# A helical minibinder against a Knr4/Smi1-like protein

Acidic side chains and exposed hydrophobic ones lie close together at this site on a Knr4/Smi1-like domain-containing protein from Bacillota. A binder has to cover the nonpolar surfaces without stranding the nearby carboxylates away from water or a charged partner. Every effect on binding described here, like every structure, is a computed prediction and not a measurement.

Target sequence: MRRIKWERTHDPITEQIISEVEEKFNVIFPQDYKNCVMKYNGGHPVPNIFFFEDGEEGVFDCLLSYTNEYISITVTYDIISPYIPKEIIPFATDPFGNKICFDFRNDKHSPAIVFYDSDECDEQAIEYICSTFTNLIDSLHFSENE

Starting binder, 72 residues: ELSEQEKFLEKFYKAKIEFLKKYKKKYPSNGDPTEEAYEEFREEFKEFKKEQKKSYLRFLREERKKEEEEEQ

Modelled complex:
């Protein structure tokens, strides 16, 4: 995984805390993501700009926190799940209130990375980003002229 | 006190609200708008959000340039 500086992290978390969320969502998160979020719970990466498949730029604001009572990964899922397929699980946010999610619909062991547009519903809200968490992190760069 | 990034995002949310108010006023239907009117709104809103994202990316580049200059 590409070297990223993670800022404004919350307390580190254990695999047990992640397992409790996995049980609630009935999924198993990818191990590369779990290794990252255990260390950098709620963290903001630098650099933080990713590419969609078509070359459009997106912004990775932060990983959703497992320990923030107000803006936790479980609270976030509860808020958005009525509007999207249940197998779409958020794990990060952009600065505009949209979410970066795992999409478990096609492969429960190897979810794709997708974008949820918070102003849309259902399939219209979902846009493919890339195949893995590691690919997403490796794509992070500074906007333009980088 | 709000950071420069938080100040920028606050302006974005205010602009988004004003955009939505403008279009609610333009389409004051007490029922569903026509399919054409709804699609026109969605396309204009999508373009508005795309322009706001471009503005945010420019803001981030300018902030990084300031930080690099201050470190020198």
């Amino acid at each position: 995984m590409r070297r990223i500086k993670w800022e404004r992290t919350h307390d580190p978390i254990t695999e047990q805390i992640i397992s409790e969320v996995e049980e609630k969502f009935n999924v198993i998160f990818p191990q590369d993501y779990k290794n990252c979020v255990m260390k950098y719970n709620g963290g903001h990466p630098v650099p933080n700009i990713f590419f969609f498949e078509d070359g459009e730029e997106g912004v990775f604001d932060c990983l959703l926190s497992y320990t923030n009572e107000y803006i936790s990964i479980t609270v976030t899922y509860d808020i958005i799940s009525p509007y999207i397929p249940k197998e779409i699980i958020p794990f990060a946010t952009d600065p505009f209130g949209n979410k970066i999610c795992f999409d478990f619909r096609n492969d429960k062991h190897s979810p794709a990375i997708v974008f949820y547009d918070s102003d849309e519903c259902d399939e219209q809200a979902i846009e493919y980003i890339c195949s893995t968490f590691t690919n997403l992190i490796d794509s992070l760069h500074f906007s333009e002229n980088e | 006190e709000l950071s420069e990034q938080e100040k920028f995002l606050e302006k974005f949310y205010k602009a988004k609200i004003e955009f939505l108010k403008k279009y609610k006023k333009k389409y004051p239907s007490n029922g569903d708008p026509t399919e054409e009117a709804y699609e026109e709104f969605r396309e204009e809103f999508k373009e508005f959000k795309k322009e706001q994202k471009k503005s945010y990316l420019r803001f981030l580049r300018e902030e990084r340039k300031k930080e690099e200059e201050e470190e020198q």

The binder presents two helices to the target. Each trial applies its swaps to the best design so far, which at first is this starting sequence.

## The Pro95–Phe96 patch and its surroundings

Trial 1 is F12Y+K53R+Y56I. Binder Phe12 rests on target Phe96, and binder Tyr56 covers target Val59, Pro95 and Phe96. Binder Lys53 pairs with target Glu56 and hydrogen-bonds to the backbone of target Glu57. Predicted binding is greatly reduced, and the binder has no reliable placement. Isoleucine may be too short to replace the tyrosine ring, though the swaps cannot be judged separately.

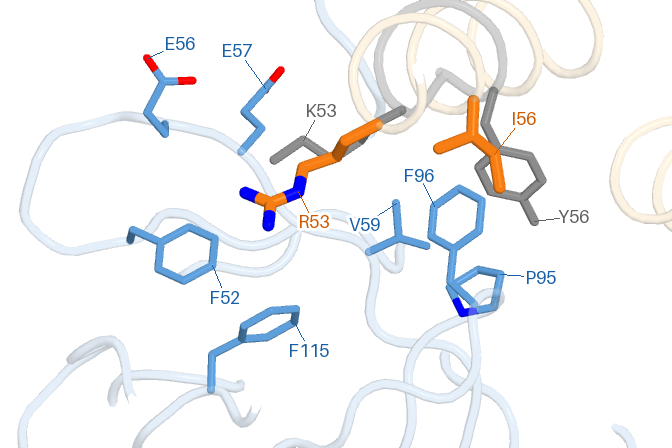
Y56I and K53R near target Glu56, Val59, Pro95 and Phe96, with old side chains in gray, new ones in orange and target residues in blue. Here and below, any dashes link polar atoms that lie close in one sampled model; a bond that most other predictions lack is treated as absent in the text.

Trial 2, R42K+F45I+L57F, alters the binder's second helix. Arg42 forms a salt bridge with target Glu120, Phe45 lies against target Asp119, and Leu57 grazes target Ile49, Glu57, Val59 and Ser143. The variant comes out far behind in the prediction. No dependable complex emerges, so there are no new contacts to explain the loss.

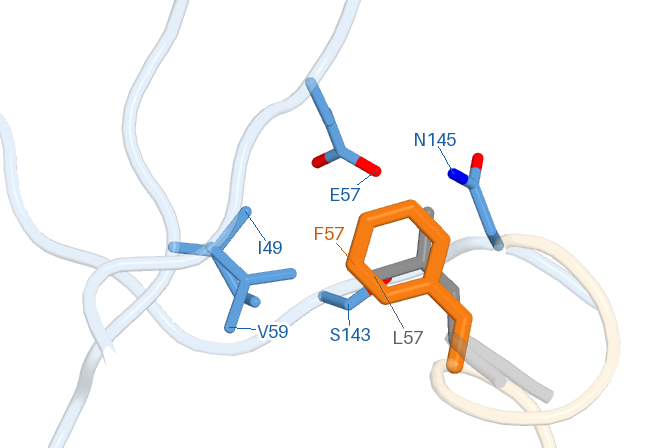
L57F beside target Ile49, Glu57, Val59 and Ser143.

Trial 3 is L9A+L57A. Binder Leu9 sits on target Pro95 and Phe96, while binder Leu57 has only its light contacts around target Ile49. The pair is predicted to be very harmful, leaving the binding geometry uncertain. Alanine removes most of each side chain, so lost hydrophobic cover is a likely cause.

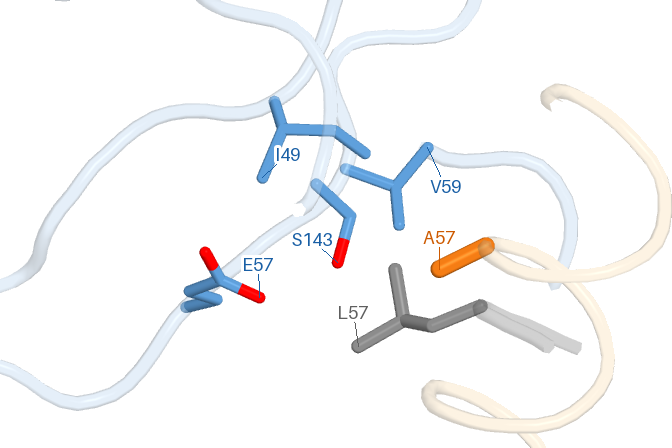
L57A with target Ile49, Glu57, Val59 and Ser143.

In trial 4, Q5M+Y56W, the swaps replace binder Gln5, which brushes target Asp61, and binder Tyr56, which lies over the hydrophobic patch. Predicted binding falls sharply. Met5 finds no lasting partner, and binder Arg61 no longer leans on target Glu144. Trp56 still meets target Val59, Pro95 and Phe96, so the contacts say little about why the drop is so large.

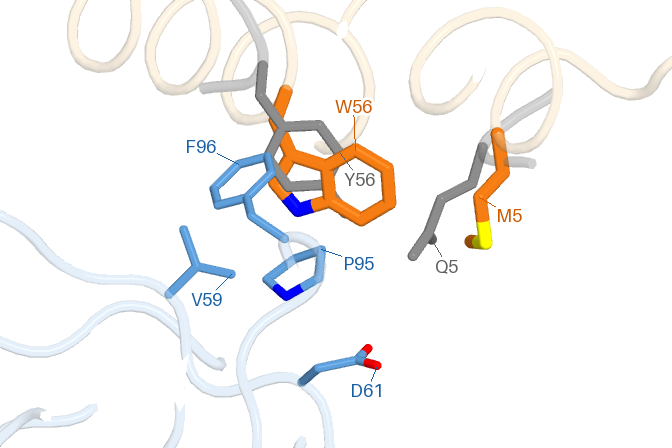
Y56W and Q5M with target Val59, Asp61, Pro95 and Phe96.

Trial 5 combines F12L+L60Y+R64F. Binder Phe12 contacts target Phe96, binder Leu60 skims target Asn48 and Ile49, and binder Arg64 lies along target Phe142. This set is predicted to be strongly harmful. The binder's Tyr60 reaches target Asn48 and its Phe64 keeps the Phe142 contact, but its Leu12 hardly meets target Phe96 and its Leu9 loses that ring. Thinner cover on Phe96 may outweigh the added contact.

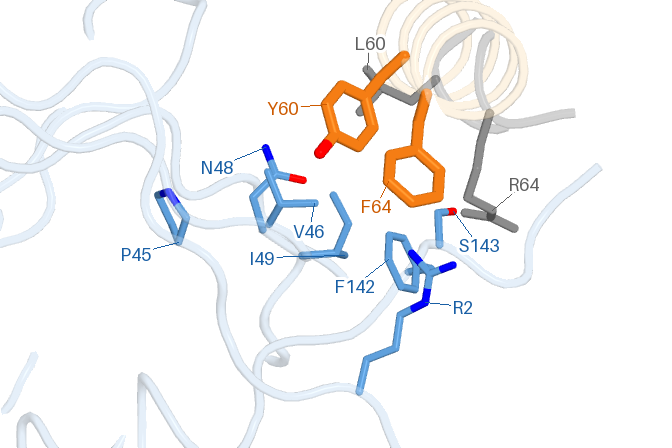
L60Y and R64F beside target Asn48, Ile49 and Phe142.

## The acidic loop from Asp117 to Glu120

Trial 6 is Y13W+K16E+K49I. Binder Tyr13 hydrogen-bonds to the backbone of target Pro95. Binder Lys16 pairs with target Asp119, and binder Lys49 with both Asp117 and Asp119. Predicted binding is much reduced, with no trustworthy docking arrangement. Reversing one positive charge and removing another probably suits this acidic loop poorly, and the tyrosine hydroxyl disappears as well.

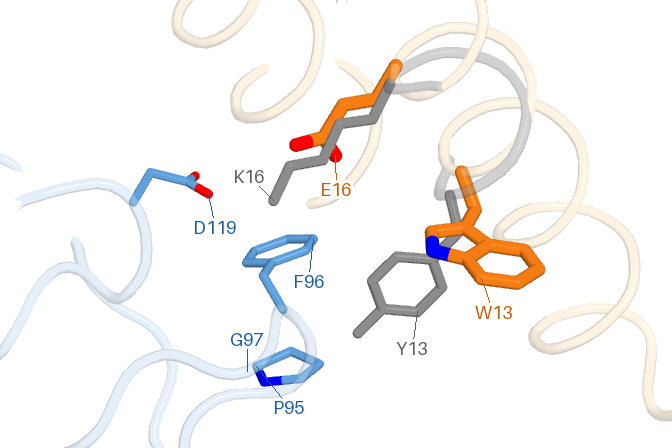
Y13W and K16E, overlaid on the earlier design's pose, near target Pro95, Phe96 and Asp119.

Trial 7, R42K+K50R, exchanges one basic residue for the other at two binder positions. Arg42 pairs with target Glu120, and Lys50 only just reaches target Glu56. Predicted binding is essentially unchanged, and neither swap is kept. Binder Lys42 gives up the salt bridge and brushes target Gln124, while binder Arg50 gains a bridge to target Glu56 and binder Arg61 meets target Asn145. The gains and the loss may cancel.

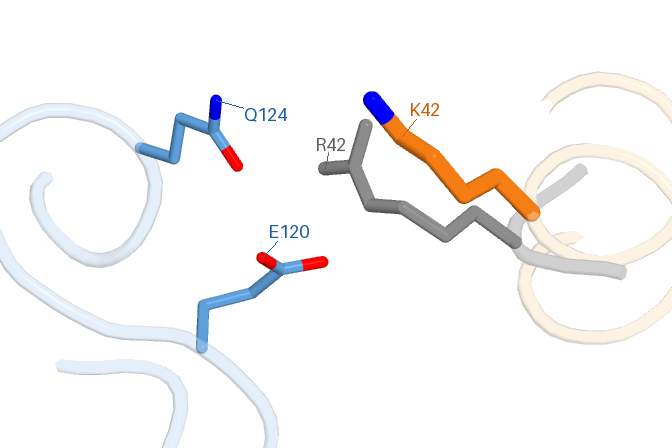
R42K next to target Glu120 and Gln124.

Trial 8 applies R42E+R64F to the binder arginines that contact target Glu120 and Phe142, respectively. The design comes out well behind in the prediction. Binder Phe64 still touches target Phe142, but binder Glu42 now puts a negative charge close to target Glu120. Repulsion in place of a salt bridge plausibly accounts for part of the loss.

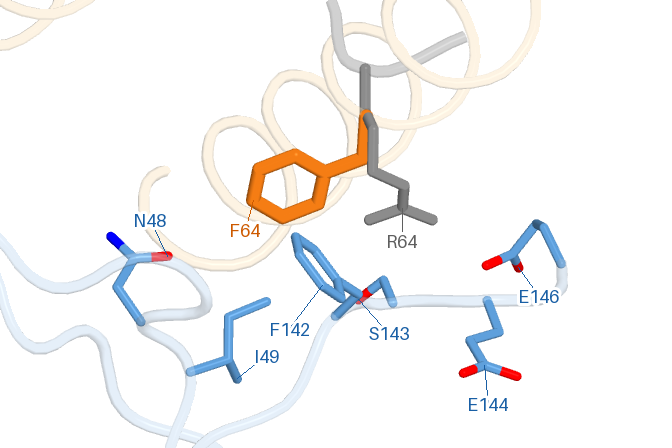
R64F with target Asn48, Ile49, Phe142 and Ser143.

## The strand surface around Ile49, Glu56 and Val59

Trial 9 is E35P+K54R+L57I. Binder Glu35 and Lys54 have no persistent target partners, and binder Leu57 sits loosely by target Ile49, Glu57, Val59 and Ser143. Predicted binding is improved, and all three swaps enter the best design so far.

Binder Ile57 settles against target Ile49, Glu57 and Val59, and binder Arg54 forms a salt bridge with target Glu56. Binder Lys50 and Lys53 also draw closer to that stretch, though binder Arg61 stops leaning on target Ser143. Isoleucine branches nearer the backbone than leucine and may fit this surface better, while arginine offers more reach than lysine. Pro35 stays off the interface, and its contribution is unknown.

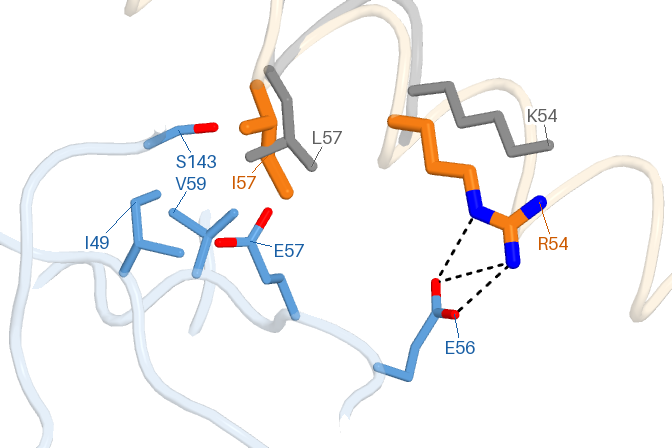
L57I and K54R against target Ile49, Glu56, Glu57 and Val59.

Trial 10 brings in F45H+R64D. Binder Phe45 lies against target Asp119. Binder Arg64 rests on target Phe142 and, in this design, hydrogen-bonds to the backbone of target Ser143. The swaps are predicted to be very harmful, and the binder's position becomes uncertain. Aspartate has neither arginine's length nor its hydrogen-bond donors, although the more polar ring at position 45 could also be responsible.

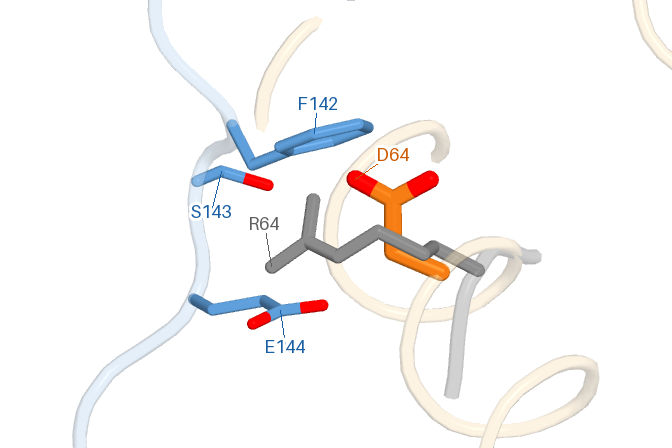
R64D beside target Phe142, Ser143 and Glu144.

Trial 11, R42E+I57L, replaces the binder's partner for target Glu120 and the isoleucine seated on target Ile49, Glu57 and Val59. It comes out behind in the prediction. Of those three, binder Leu57 holds only Ile49, and binder Arg54 loses its bridge to target Glu56, despite new contacts for binder Arg61 nearby. This suggests that isoleucine helps seat the helix, but binder Glu42 again faces a like charge and may share the blame.

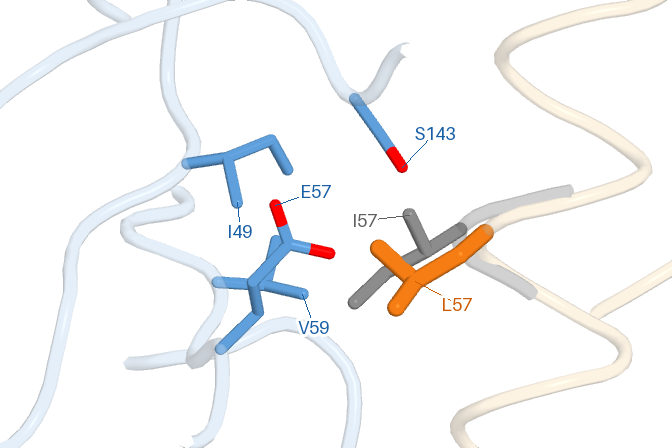
I57L with target Ile49, Glu57, Val59 and Ser143.

Trial 12 is R42K+F45N+I57M. The outgoing binder residues touch target Glu120, Asp119 and the Ile49–Val59 surface, respectively. Predicted binding drops steeply. Binder Asn45 hydrogen-bonds to target Asp119 and binder Tyr13 to the target Pro95 backbone, but binder Lys42 makes no salt bridge and binder Met57 misses target Val59. Binder Lys50 and Lys53 also lose close packing with target Glu56. The new hydrogen bonds apparently cannot make up for the looser fit.

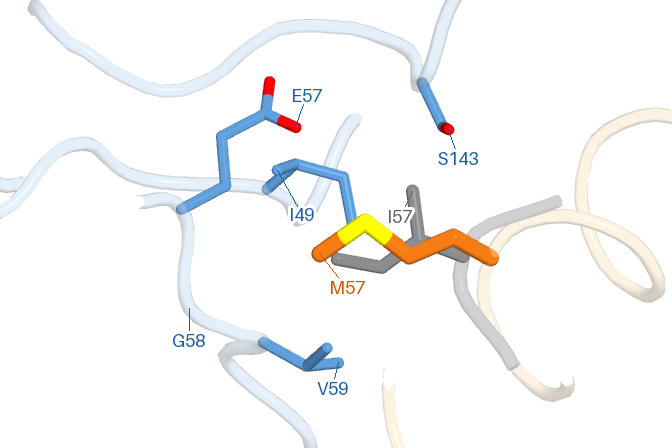
I57M near target Ile49, Glu57, Gly58 and Val59.

Trial 13, K16N+K53Y, replaces two binder lysines. Lys16 pairs with target Asp119. Lys53 lies along target Glu56, Glu57 and Phe96, with a salt bridge to the first and a backbone hydrogen bond to the second. The result is far behind in the prediction. Binder Asn16 has no regular contact, while binder Tyr53 shifts to target Gly58, Val59, Asp94 and Phe96, hydrogen-bonding to Asp94 and the Val59 backbone. Even a well-connected tyrosine seems unable to offset the lost charge pairs.

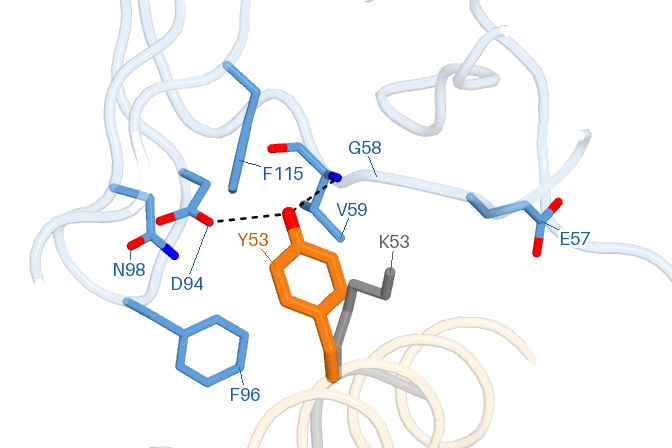
K53Y among target Gly58, Val59, Asp94 and Phe96.

## The charged rim and the loop around Ser143

Trial 14 is K49R+K53R. Binder Lys49 bridges target Asp117 and Asp119, and binder Lys53 pairs with target Glu56. The swaps are predicted to be harmless but bring no clear gain, so the lysines stay. Binder Arg49 keeps its partners and adds target Glu120. Binder Arg53 retains the salt bridge and the bond to the target Glu57 backbone, and lies against target Phe52 and Phe96. Positive charge seems to matter more here than which residue supplies it, which also makes K53R a less likely cause of the loss in trial 1.

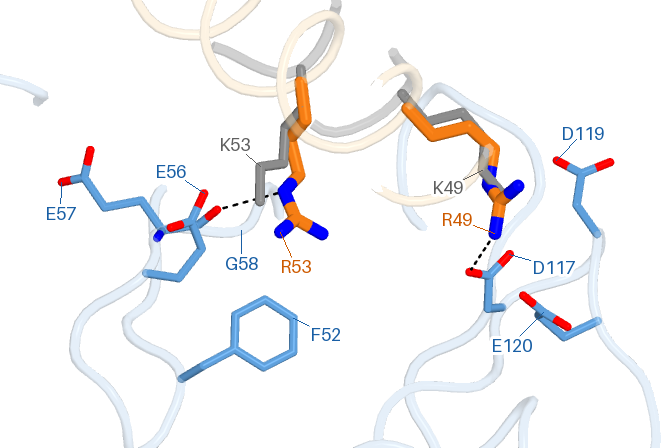
K53R and K49R with target Phe52, Glu56, Asp117, Asp119 and Glu120.

Trial 15 makes the swaps R54N+R64V. Binder Arg54 pairs with target Glu56, and binder Arg64 engages target Phe142 and the Ser143 backbone. Predicted binding is reduced. Binder Asn54 and Val64 keep only glancing contact with target Glu56 and Phe142, respectively. Both are short and neutral, so lost reach and lost polar bonds are reasonable explanations.

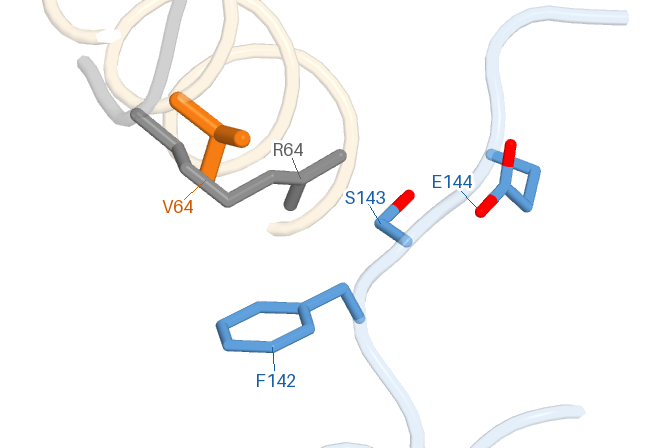
R64V next to target Phe142, Ser143 and Glu144.

Trial 16 is R54K+I57S+R61K. Binder Arg54 and Ile57 contact the target's strand surface, and binder Arg61 hydrogen-bonds to target Ser143, Asn145 and the Glu144 backbone. The combination is predicted to be severely harmful and yields no credible complex. Serine is the leading suspect because it is small and polar at a largely hydrophobic spot, whereas the lysines preserve charge.

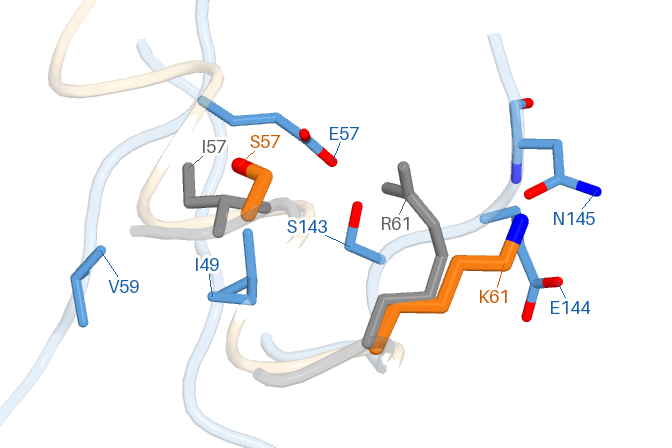
R61K and I57S, overlaid on the earlier design's pose, with target Ile49, Val59, Ser143 and Asn145.

Trial 17, R42F+F45Q, changes the binder residues that pair with target Glu120 and lie against target Asp119. It comes out a long way behind in the prediction. Binder Phe42 and Gln45 only graze those respective partners. The binder loses both a salt bridge and a broad contact surface, which probably loosens its hold on the acidic loop.

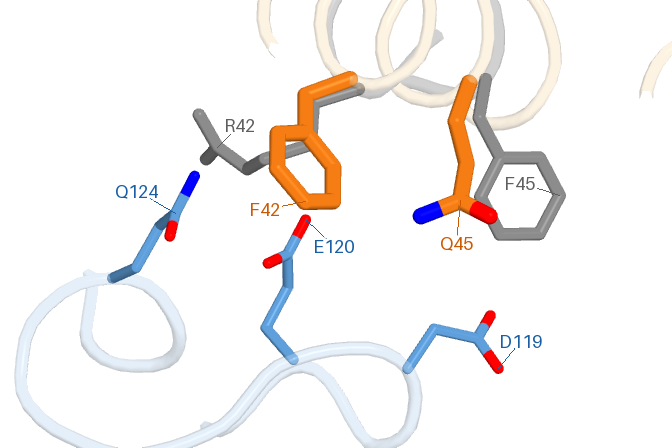
R42F and F45Q facing target Asp119, Glu120 and Gln124.

Trial 18 is F12M+R61G. Binder Phe12 rests on target Phe96, and binder Arg61 contacts the target from Ser143 to Asn145. The pair is predicted to be helpful, and both swaps are kept. Binder Met12 maintains the Phe96 contact, perhaps because its unbranched chain can adapt to the ring. Binder Gly61 has only faint contacts, but binder Ile57 now meets target Ser143 and hydrogen-bonds to it through the backbone. Removing the arginine may let that loop approach the helix, though neither swap is tested alone.

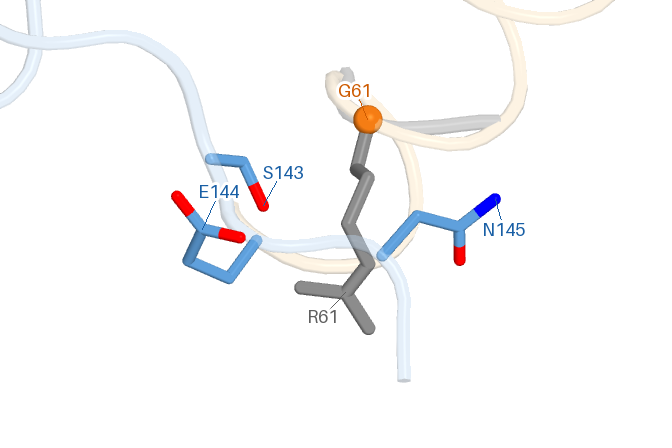
R61G beside target Ser143, Glu144 and Asn145.

## What the target wants from a binder

The best design overall carries F12M+E35P+K54R+L57I+R61G. It comes out ahead of the start in the prediction, and its interface is modelled with confidence.

Final sequence: ELSEQEKFLEKMYKAKIEFLKKYKKKYPSNGDPTPEAYEEFREEFKEFKKEQKRSYIRFLGEERKKEEEEEQ

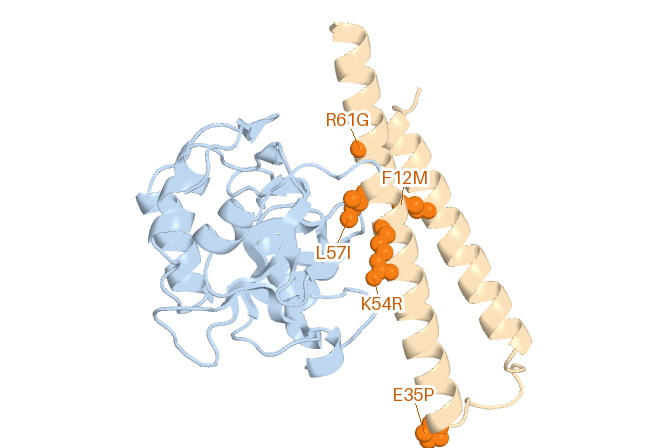
The whole final complex, with the target in pale blue, the binder in pale orange and side chains that differ from the start as orange spheres.

The predictions favor hydrophobic cover for target Pro95 and Phe96, supplied by binder Leu9, Met12 and Tyr56. Next to that patch, they favor isoleucine at binder position 57, against target Ile49, Glu57 and Val59. Binder Phe45 is also worth retaining against target Asp119, since every variant that replaces it is predicted to bind far more weakly. Because swaps always come in groups, these preferences are inferences.

Around the nonpolar contacts, the predictions favor long, positive side chains. Binder Lys16 and Lys49 serve the target's Asp117–Asp119 stretch, binder Arg42 serves target Glu120, and binder Lys53 and Arg54 serve target Glu56. Arginine appears acceptable at binder positions 49 and 53. Binder Arg64 suits target Phe142 and the Ser143 backbone, while binder position 61 can do without a side chain, at least alongside Met12.

The predictions weigh against negative charge facing the acidic loop, small side chains at binder positions 9, 57 and 64, and giving up salt bridges for neutral contacts.